# Nanobody design against a putative pterin-4-alpha-carbinolamine dehydratase

The nanobody covers one face of a helix, the loop leading into it and the neighbouring C-terminal tail of its target, a putative pterin-4-alpha-carbinolamine dehydratase from Planctomycetaceae. The tail is largely hydrophobic, the loop presents a leucine beside an aspartate, and the helix runs from small nonpolar side chains into polar amides. All structures and outcomes here express how a computer model sees the interface, and none is a laboratory measurement.

Target sequence: MTLQTSSQLGLKHCTACDGNMEPFSRAQAREQIESLAGWELADDGRSIEKRWVMLDFVAAVGFLNQVGQLAEQQGHHPDFHLERYRHVRIVLSTHAVGGLSENDFIMAAKIDQLPVIVKV

Starting nanobody: QVQLQESGGGLVQAGGSLRLSCAASGNTSGLDFIGWYRQAPGKEREFVAAIRRDGGAYYADSVKGRFTISRDNAKNTVYLQMNSLKPEDTAVYYCASLDTGYWGQGTQVTVSS

A model of the two together, with the target as the first chain:
């Protein structure tokens, strides 16, 4: 499997996965995530997540709206977590394969391209 | 969908001024929260300033006191007045809608000594 840069992933489009596709192994996921700053691999190797502390509640909700539009365009939807009014955590996984697919890394790269305004 | 177009970039000597414009067209519903960002060669994109529809403005520490963001809602345009420019301000400047996630194409600002 060829490792891809964040820029390469960001140019791709998510595609439908079926249940016969192999999820990324933990080793493959750990290698791929090195190109995706701030994304962390879950202990079970089946999801990745990233956290932001936003400027305020409106910035946090606005960011989640941006991610929501992206997810609809790509047909691949993360889990959203907004706690303490401005702490955002986004979790990506692919239910159809029981773990991580290329779509999860494509989405992570695209999410990283979105404009944000964080707490300084 | 909204289209954002930056203009006003150019070459200027240190200590000089430039005014950037970000004009919106198409579906302009994504203009409630507009930001300016910049990216110098070999560096990560960084936040510069942002403005809400009501005029509330936010600035990166590196530009406070030198840059002023403003908006003309009737023209669907956001402005960045850049004074006391330094060579370190050299970058491609992008505007973006924080409502929708769309970026402009960028305008080059080059500050020479």
């Amino acid at each position: 499997m060829t490792l891809q840069t964040s820029s390469q992933l960001g140019l791709k489009h998510c595609t439908a996965c079926d249940g016969n596709m192999e999820p990324f192994s933990r080793a493959q996921a750990r290698e791929q995530i090195e190109s995706l700053a701030g994304w962390e691999l879950a202990d079970d190797g089946r999801s990745i997540e990233k956290r932001w502390v936003m400027l305020d509640f409106v910035a946090a909700v606005g960011f989640l709206n941006q991610v929501g539009q992206l997810a609809e365009q790509q047909g691949h939807h993360p889990d959203f977590h907004l706690e303490r009014y401005r702490h955002v955590r986004i979790v990506l996984s692919t239910h159809a394969v029981g773990g991580l697919s290329e779509n999860d890394f494509i989405m992570a790269a695209k999410i990283d391209q979105l404009p944000v305004i964080v707490k300084v | 969908q909204v289209q954002l177009q930056e203009s006003g970039g150019g070459l200027v000597q240190a200590g000089g001024s430039l005014r950037l414009s970000c004009a919106a067209s198409g579906n302009t519903s994504g203009l409630d929260f507009i930001g300016w960002y910049r990216q110098a060669p070999g560096k990560e994109r960084e936040f510069v300033a942002a403005i809400r529809r009501d005029g509330g403005a936010y600035y990166a520490d590196s530009v406070k006191g030198r840059f002023t963001i403003s908006r003309d809602n009737a023209k669907n345009t956001v402005y960045l007045q850049m004074n006391s420019l330094k060579p370190e301000d050299t970058a491609v400047y992008y505007c973006a809608s924080l409502d929708t996630g769309y970026w402009g194409q960028g305008t080059q600002v080059t500050v020479s000594s």

Numbering is sequential along each chain and follows no antibody scheme. Every replacement is in the nanobody, and each mutant is made from and compared with the best design so far, called the reference.

In the starting design, framework residues Tyr37, Arg45, Phe47 and Trp103 hold the target's tail, from Gln113 to Ile117. They are joined by Phe33 of CDR1 and by Ala96 and Leu98 of CDR3, while CDR2 meets target Leu55, Asp56 and Val58.

## 1. Tyr58→Phe

Tyr58→Phe in CDR2 leaves predicted affinity essentially unchanged. The ring still lies against target Leu55 and now also reaches Ile117. The hydroxyl appears dispensable beside these nonpolar partners, but the starting design remains the reference.

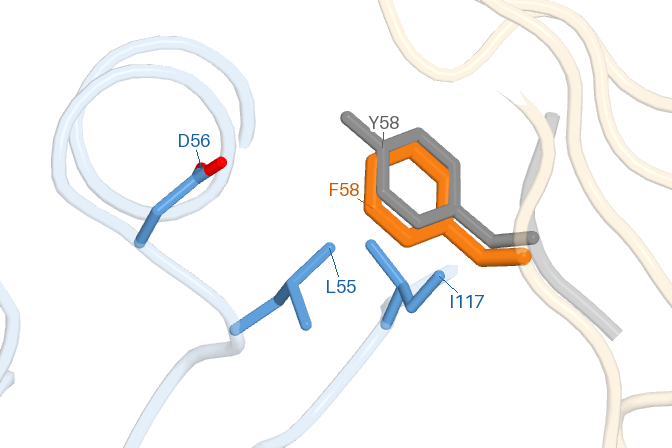
Tyr58→Phe near target Leu55, Asp56 and Ile117, with the old side chain gray, the new one orange and target residues blue. Each close-up shows one of several predicted models, with close polar atoms joined by dashes; the description keeps to bonds found in a majority of the models.

## 2. Leu98→Thr and Thr100→His

With Leu98→Thr and Thr100→His in CDR3, predicted binding is far weaker. The model cannot place this mutant reliably. In the reference, Leu98 nestles against target Pro115, Val116 and Ile117 and hydrogen-bonds through its backbone to Gln66, whereas Thr100 only grazes Gln66 and Gln69. A shorter, polar residue at 98 may cover the tail poorly, though the histidine could also be responsible.

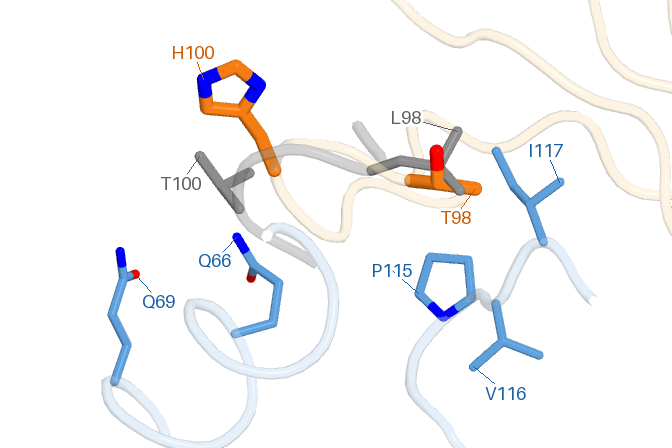
Leu98→Thr and Thr100→His with target Gln66, Gln69 and Pro115 to Ile117.

## 3. Phe33→Leu and Gly101→His

The mutant combining Phe33→Leu and Gly101→His underperforms badly in silico. No dependable complex emerges. In the reference, Phe33 rests on target Ile117, and Gly101 sits at the edge of Gln66, Leu114 and Pro115. Histidine might crowd that space or restrict the CDR3 backbone, but its effect cannot be separated from the leucine's.

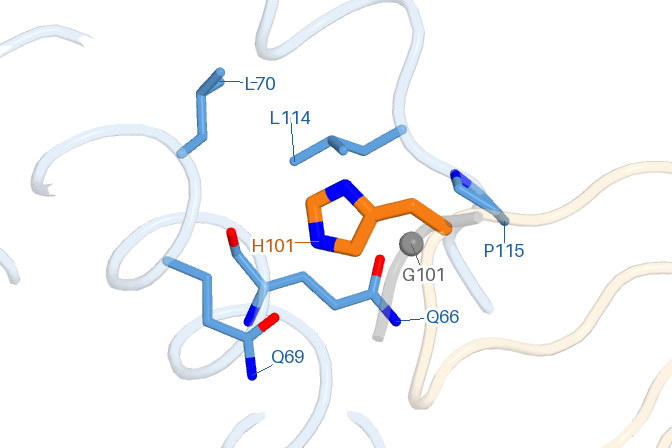
Gly101→His beside target Gln66, Leu114 and Pro115.

## 4. Asp32→Asn and Ala57→Ser

Predicted affinity holds about level after Asp32→Asn in CDR1 and Ala57→Ser in CDR2. Neither position keeps a steady contact with the target before or after, which probably explains why these mild changes are tolerated. Neither is retained.

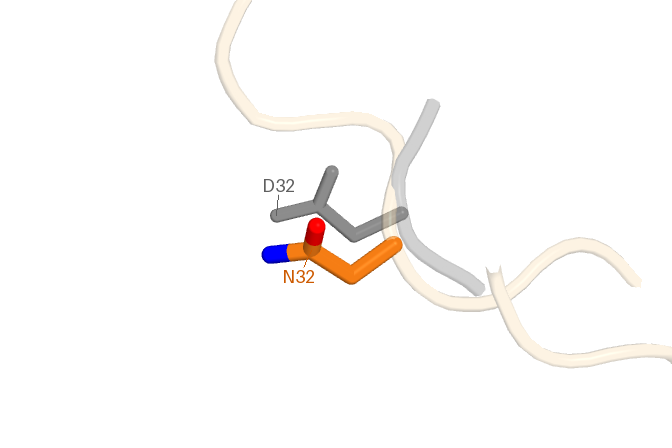
Asp32→Asn, with no target residue near enough to be drawn.

## 5. Phe33→Asp

Phe33→Asp makes the modelled interaction much stronger. The ring's contact with target Ile117 disappears, and the aspartate merely brushes Val58. The new bonds form in CDR3: the Asp99 backbone hydrogen-bonds to target Gln69 and Tyr102 to Gln73, while Leu98 gives up its contact with Val116.

The benefit therefore looks indirect. A smaller, polar side chain at 33 may let CDR3 settle against the helix, although the contacts do not show whether size or charge matters more. This mutant becomes the reference.

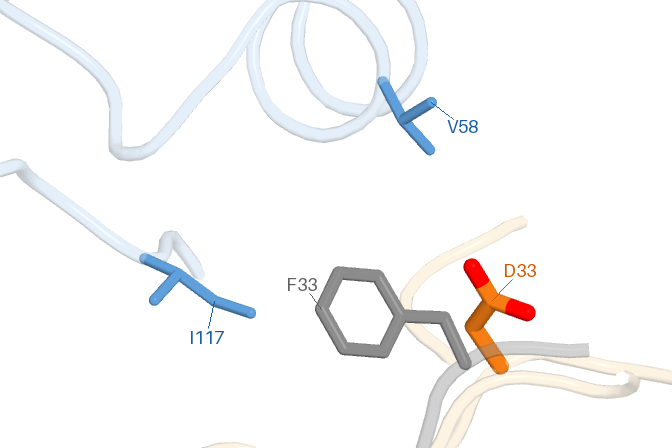
Phe33→Asp near target Val58 and Ile117.

## 6. Thr100→Val

Predicted affinity is lower with Thr100→Val. Threonine only skims target Gln66 and Gln69; valine presses against Gln69, and the bond from nanobody Tyr102 to target Gln73 is lost. The two side chains have similar shapes, so the hydroxyl may suit this amide-rich surface better than a methyl group does.

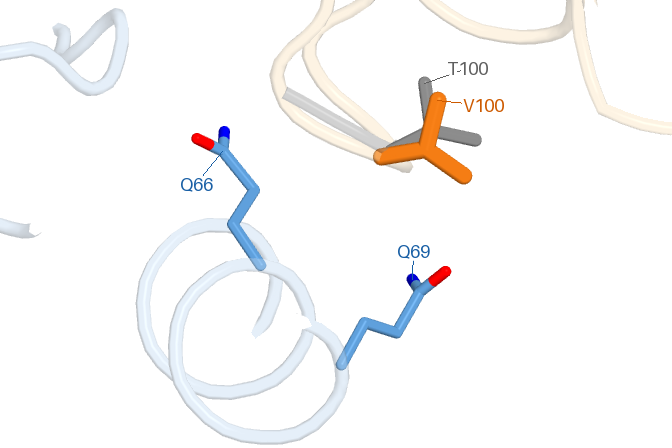
Thr100→Val beside target Gln66 and Gln69.

## 7. Tyr58→Trp

Tyr58→Trp weakens predicted binding. Tryptophan lies on target Leu55 just as tyrosine does, so the larger ring finds no new partner. The contacts do not explain the decline.

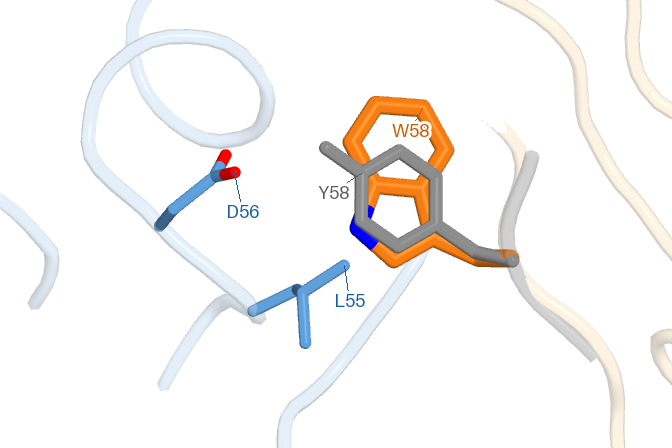
Tyr58→Trp next to target Leu55 and Asp56.

## 8. Asp33→Phe and Thr100→Gly

When Asp33→Phe is paired with Thr100→Gly, predicted affinity is far lower. The restored ring contacts target Leu55 and Ile117, and Leu98 regains Val116, while Gly100 barely reaches Gln66. However, nanobody Tyr37 no longer rests on target Pro115, and the CDR3 hydrogen bonds to Gln69 and Gln73 both vanish. This largely reverses the pattern of mutant 5, though both replacements may contribute.

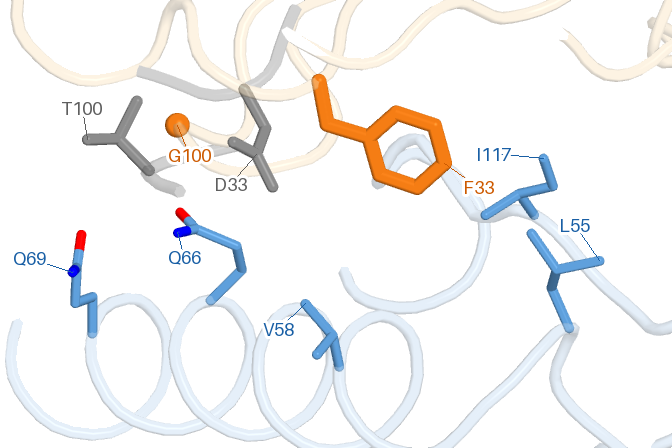
Asp33→Phe and Thr100→Gly with target Leu55, Val58, Gln66, Gln69 and Ile117.

## 9. Asp33→Phe and Ala57→Ser

The mutant carrying Asp33→Phe and Ala57→Ser underperforms the reference in silico. Phe33 meets target Ala59 and Ile117, nanobody Tyr58 gains Ile117, and Leu98 recovers Val116, but Tyr102 loses its bond to Gln73. Position 57 stays clear of the target and its serine is tolerated in mutant 4, so phenylalanine is the likelier cause. The extra nonpolar contact seems not to make up for the change along the helix.

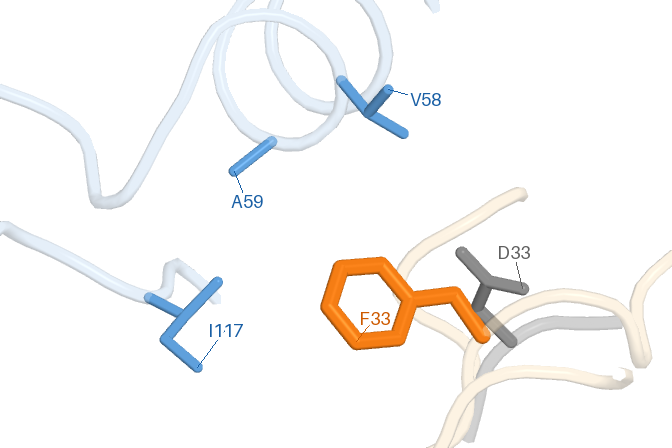
Asp33→Phe near target Val58, Ala59 and Ile117.

## 10. Thr100→Gly

Thr100→Gly alone gives a weaker modelled interaction. Light contact with target Gln66 and Gln69 persists, so the contacts offer no clear reason. Glycine may loosen the loop, and like valine it lacks threonine's hydroxyl. The result suggests that it shares responsibility for the drop in mutant 8.

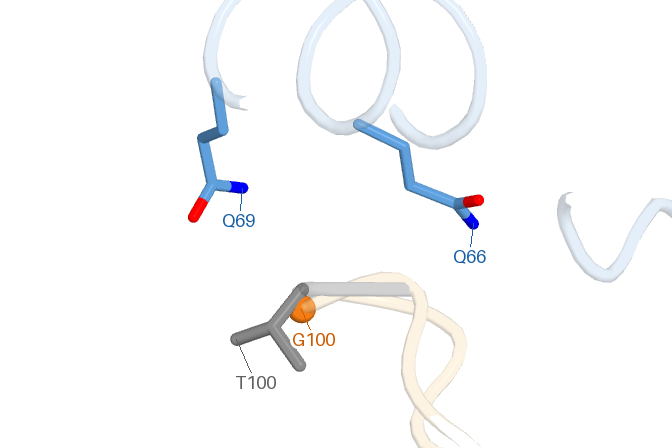
Thr100→Gly beside target Gln66 and Gln69.

## 11. Asp33→Trp

Predicted binding becomes much weaker with Asp33→Trp. Where aspartate hardly meets the target, the indole spreads over Val58, Ala59 and Ile117. Nanobody Arg52 loses its salt bridge to target Asp56 and its contact with Val58, and the Tyr102 bond to Gln73 breaks. Bulk at 33 appears to gain local contact at the expense of both CDR2 and CDR3.

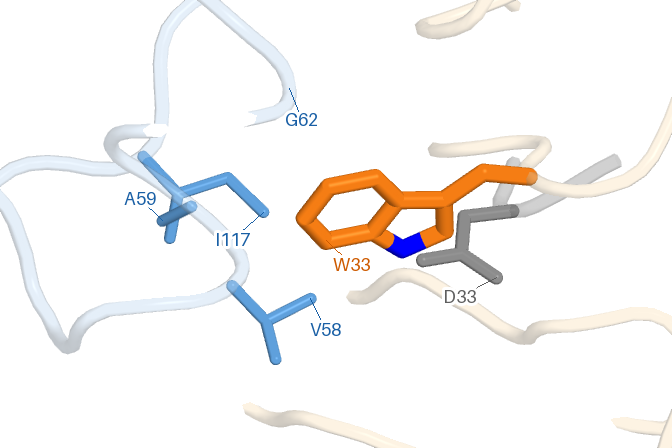
Asp33→Trp among target Val58, Ala59, Gly62 and Ile117.

## 12. Asp33→Ile and Leu98→Trp

Together, Asp33→Ile and Leu98→Trp lower predicted affinity sharply. The model finds no trustworthy arrangement of the two proteins. Isoleucine returns a hydrophobic group to 33, and tryptophan may be too large for Leu98's place against target Pro115 and Ile117. Either could account for the result.

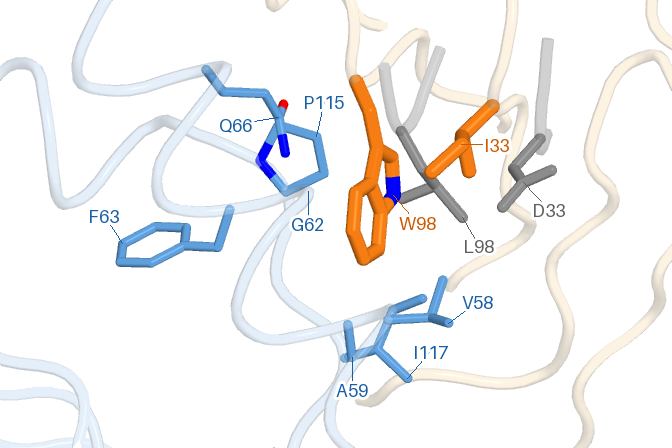
Asp33→Ile and Leu98→Trp with target Val58, Ala59, Gln66, Pro115 and Ile117.

## 13. Arg52→Leu

The modelled interaction gets far weaker on making Arg52→Leu in CDR2. The binding mode becomes uncertain. In the reference, arginine forms a salt bridge with target Asp56 and leans on Val58. Leucine could offer nonpolar contact but nothing to the carboxylate, which suggests that Asp56 needs a polar partner.

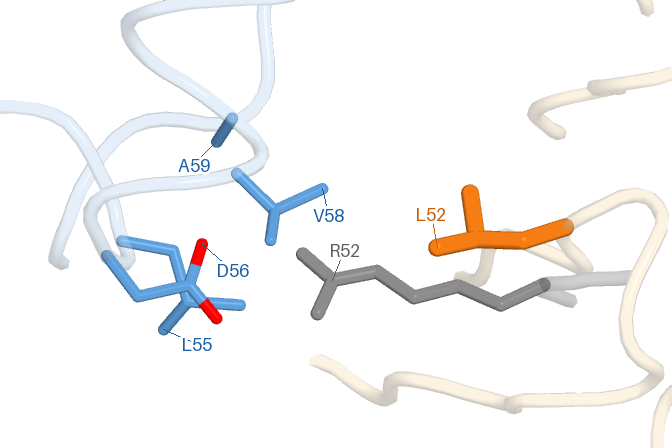
Arg52→Leu near target Leu55, Asp56, Val58 and Ala59.

## 14. Arg52→Tyr and Gly101→Ala

Arg52→Tyr with Gly101→Ala falls far below the reference in predicted affinity. The model does not settle on a credible complex. Tyrosine removes the charge facing target Asp56, and alanine adds a methyl group near Gln66, Leu114 and Pro115. This mutant alone cannot tell the two effects apart.

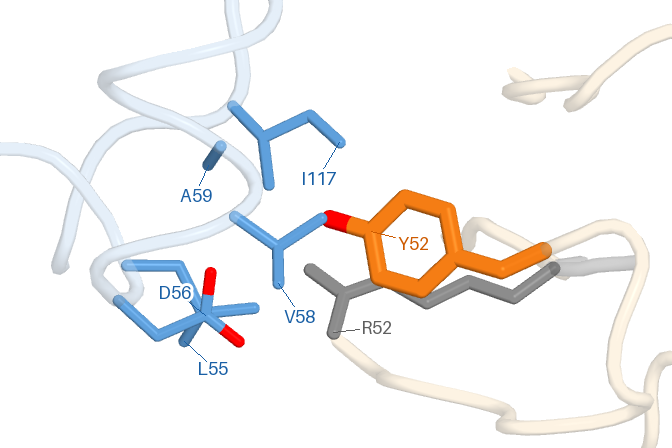
Arg52→Tyr near target Leu55, Asp56, Val58 and Ile117.

## 15. Arg52→Tyr and Tyr58→Phe

With Arg52→Tyr and Tyr58→Phe, predicted binding is stronger. Tyr52 hydrogen-bonds to target Asp56 in place of the salt bridge and lies against both Asp56 and Val58. Nanobody Phe58 keeps the contact with target Leu55. Both replacements are carried into the new reference.

Tyrosine plausibly fits because it combines a hydrogen-bond donor with a broad nonpolar face. Phe58 is neutral in mutant 1, but that is a different background, so the gain belongs to the pair. Since Tyr52 is accommodated here, suspicion for mutant 14 shifts toward Ala101.

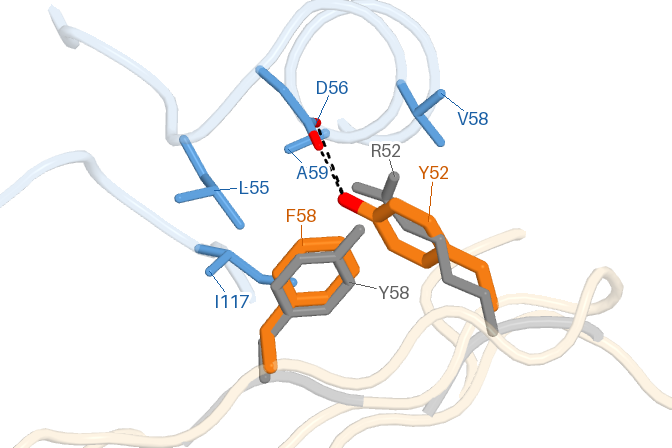
Arg52→Tyr and Tyr58→Phe with target Leu55, Asp56, Val58 and Ile117.

## 16. Tyr52→Trp and Phe58→Tyr

Tyr52→Trp plus Phe58→Tyr underperforms in silico. Tryptophan makes no hydrogen bond to target Asp56 and only brushes Val58 and Ile117. Nanobody Tyr58 contacts target Leu55 and Ile117, while Leu98 loses Ile117. Leaving Asp56 without its partner is a likely cause, consistent with mutant 13, although neither replacement is isolated.

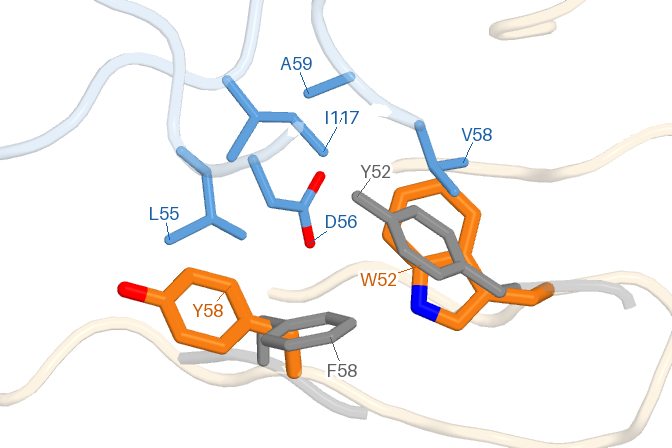
Tyr52→Trp and Phe58→Tyr with target Leu55, Asp56, Val58 and Ile117.

## 17. Leu98→Phe and Thr100→Ala

Predicted affinity is much lower for Leu98→Phe combined with Thr100→Ala. The mutant's placement is too uncertain to read contacts from. A rigid ring may not fit where leucine meets target Pro115 and Ile117, and alanine removes the hydroxyl near Gln66 and Gln69. Other replacements at 100 are unfavorable on their own, so position 98 need not explain the whole loss.

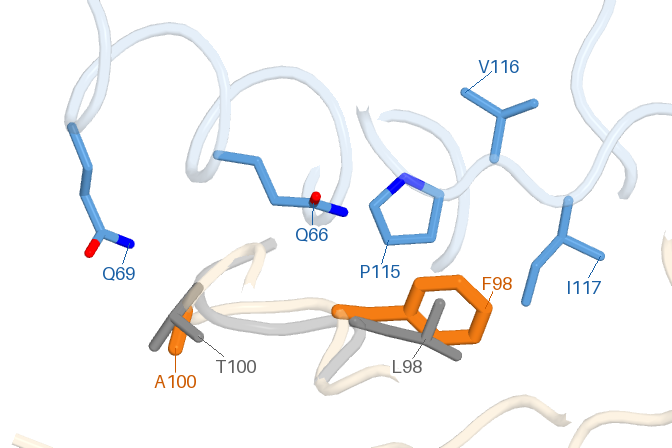
Leu98→Phe and Thr100→Ala with target Gln66, Gln69 and Pro115 to Ile117.

## The resulting design

The best design is mutant 15, which carries Phe33→Asp, Arg52→Tyr and Tyr58→Phe. Its interface is modelled with confidence, and its predicted binding is far stronger than the starting nanobody's.

Final nanobody: QVQLQESGGGLVQAGGSLRLSCAASGNTSGLDDIGWYRQAPGKEREFVAAIYRDGGAFYADSVKGRFTISRDNAKNTVYLQMNSLKPEDTAVYYCASLDTGYWGQGTQVTVSS

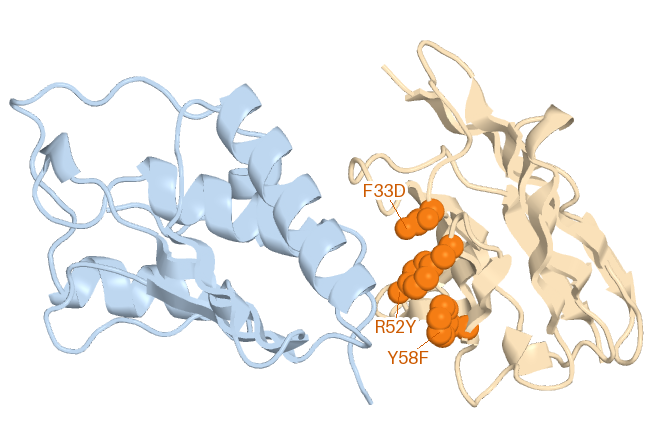
The final complex, with the target pale blue, the nanobody pale orange and side chains that differ from the start as orange spheres.

## What the predictions favor on this target

Against the target's tail, the predictions favor hydrophobic cover combined with backbone hydrogen bonds. Nanobody Tyr37, Ala96, Leu98 and Trp103 surround target Pro115, and Phe47 and Leu98 meet Ile117. Tyr37 and Trp103 also bond to the backbone of target Val116 and Gln113, respectively. Of these positions only 98 is varied: threonine, tryptophan and phenylalanine all appear in poorly scoring mutants, each alongside another replacement, so leucine is the cautious choice.

At the target's loop, the models prefer a residue at nanobody position 52 that bonds to Asp56 while covering Val58. Arginine and tyrosine both do so, whereas leucine and tryptophan appear unsuitable. At nanobody position 58, phenylalanine or tyrosine serves against target Leu55, and tryptophan is disfavored.

Along the helix, the final model relies on the CDR3 backbone, with Leu98 bonding to target Gln66 and Asp99 to Asn65 and Gln69. The Tyr102 bond to Gln73 is lost in several underperforming mutants, but it is not among the final design's main contacts and may be dispensable. Threonine is preferred to valine or glycine at nanobody position 100, and glycine is safest at 101, though that evidence comes only from paired replacements.

At nanobody position 33, the predictions favor a small, polar aspartate and argue against large hydrophobic side chains. Phenylalanine and tryptophan touch more of the target there, yet give weaker predicted binding, apparently because they disturb contacts made by the neighbouring loops.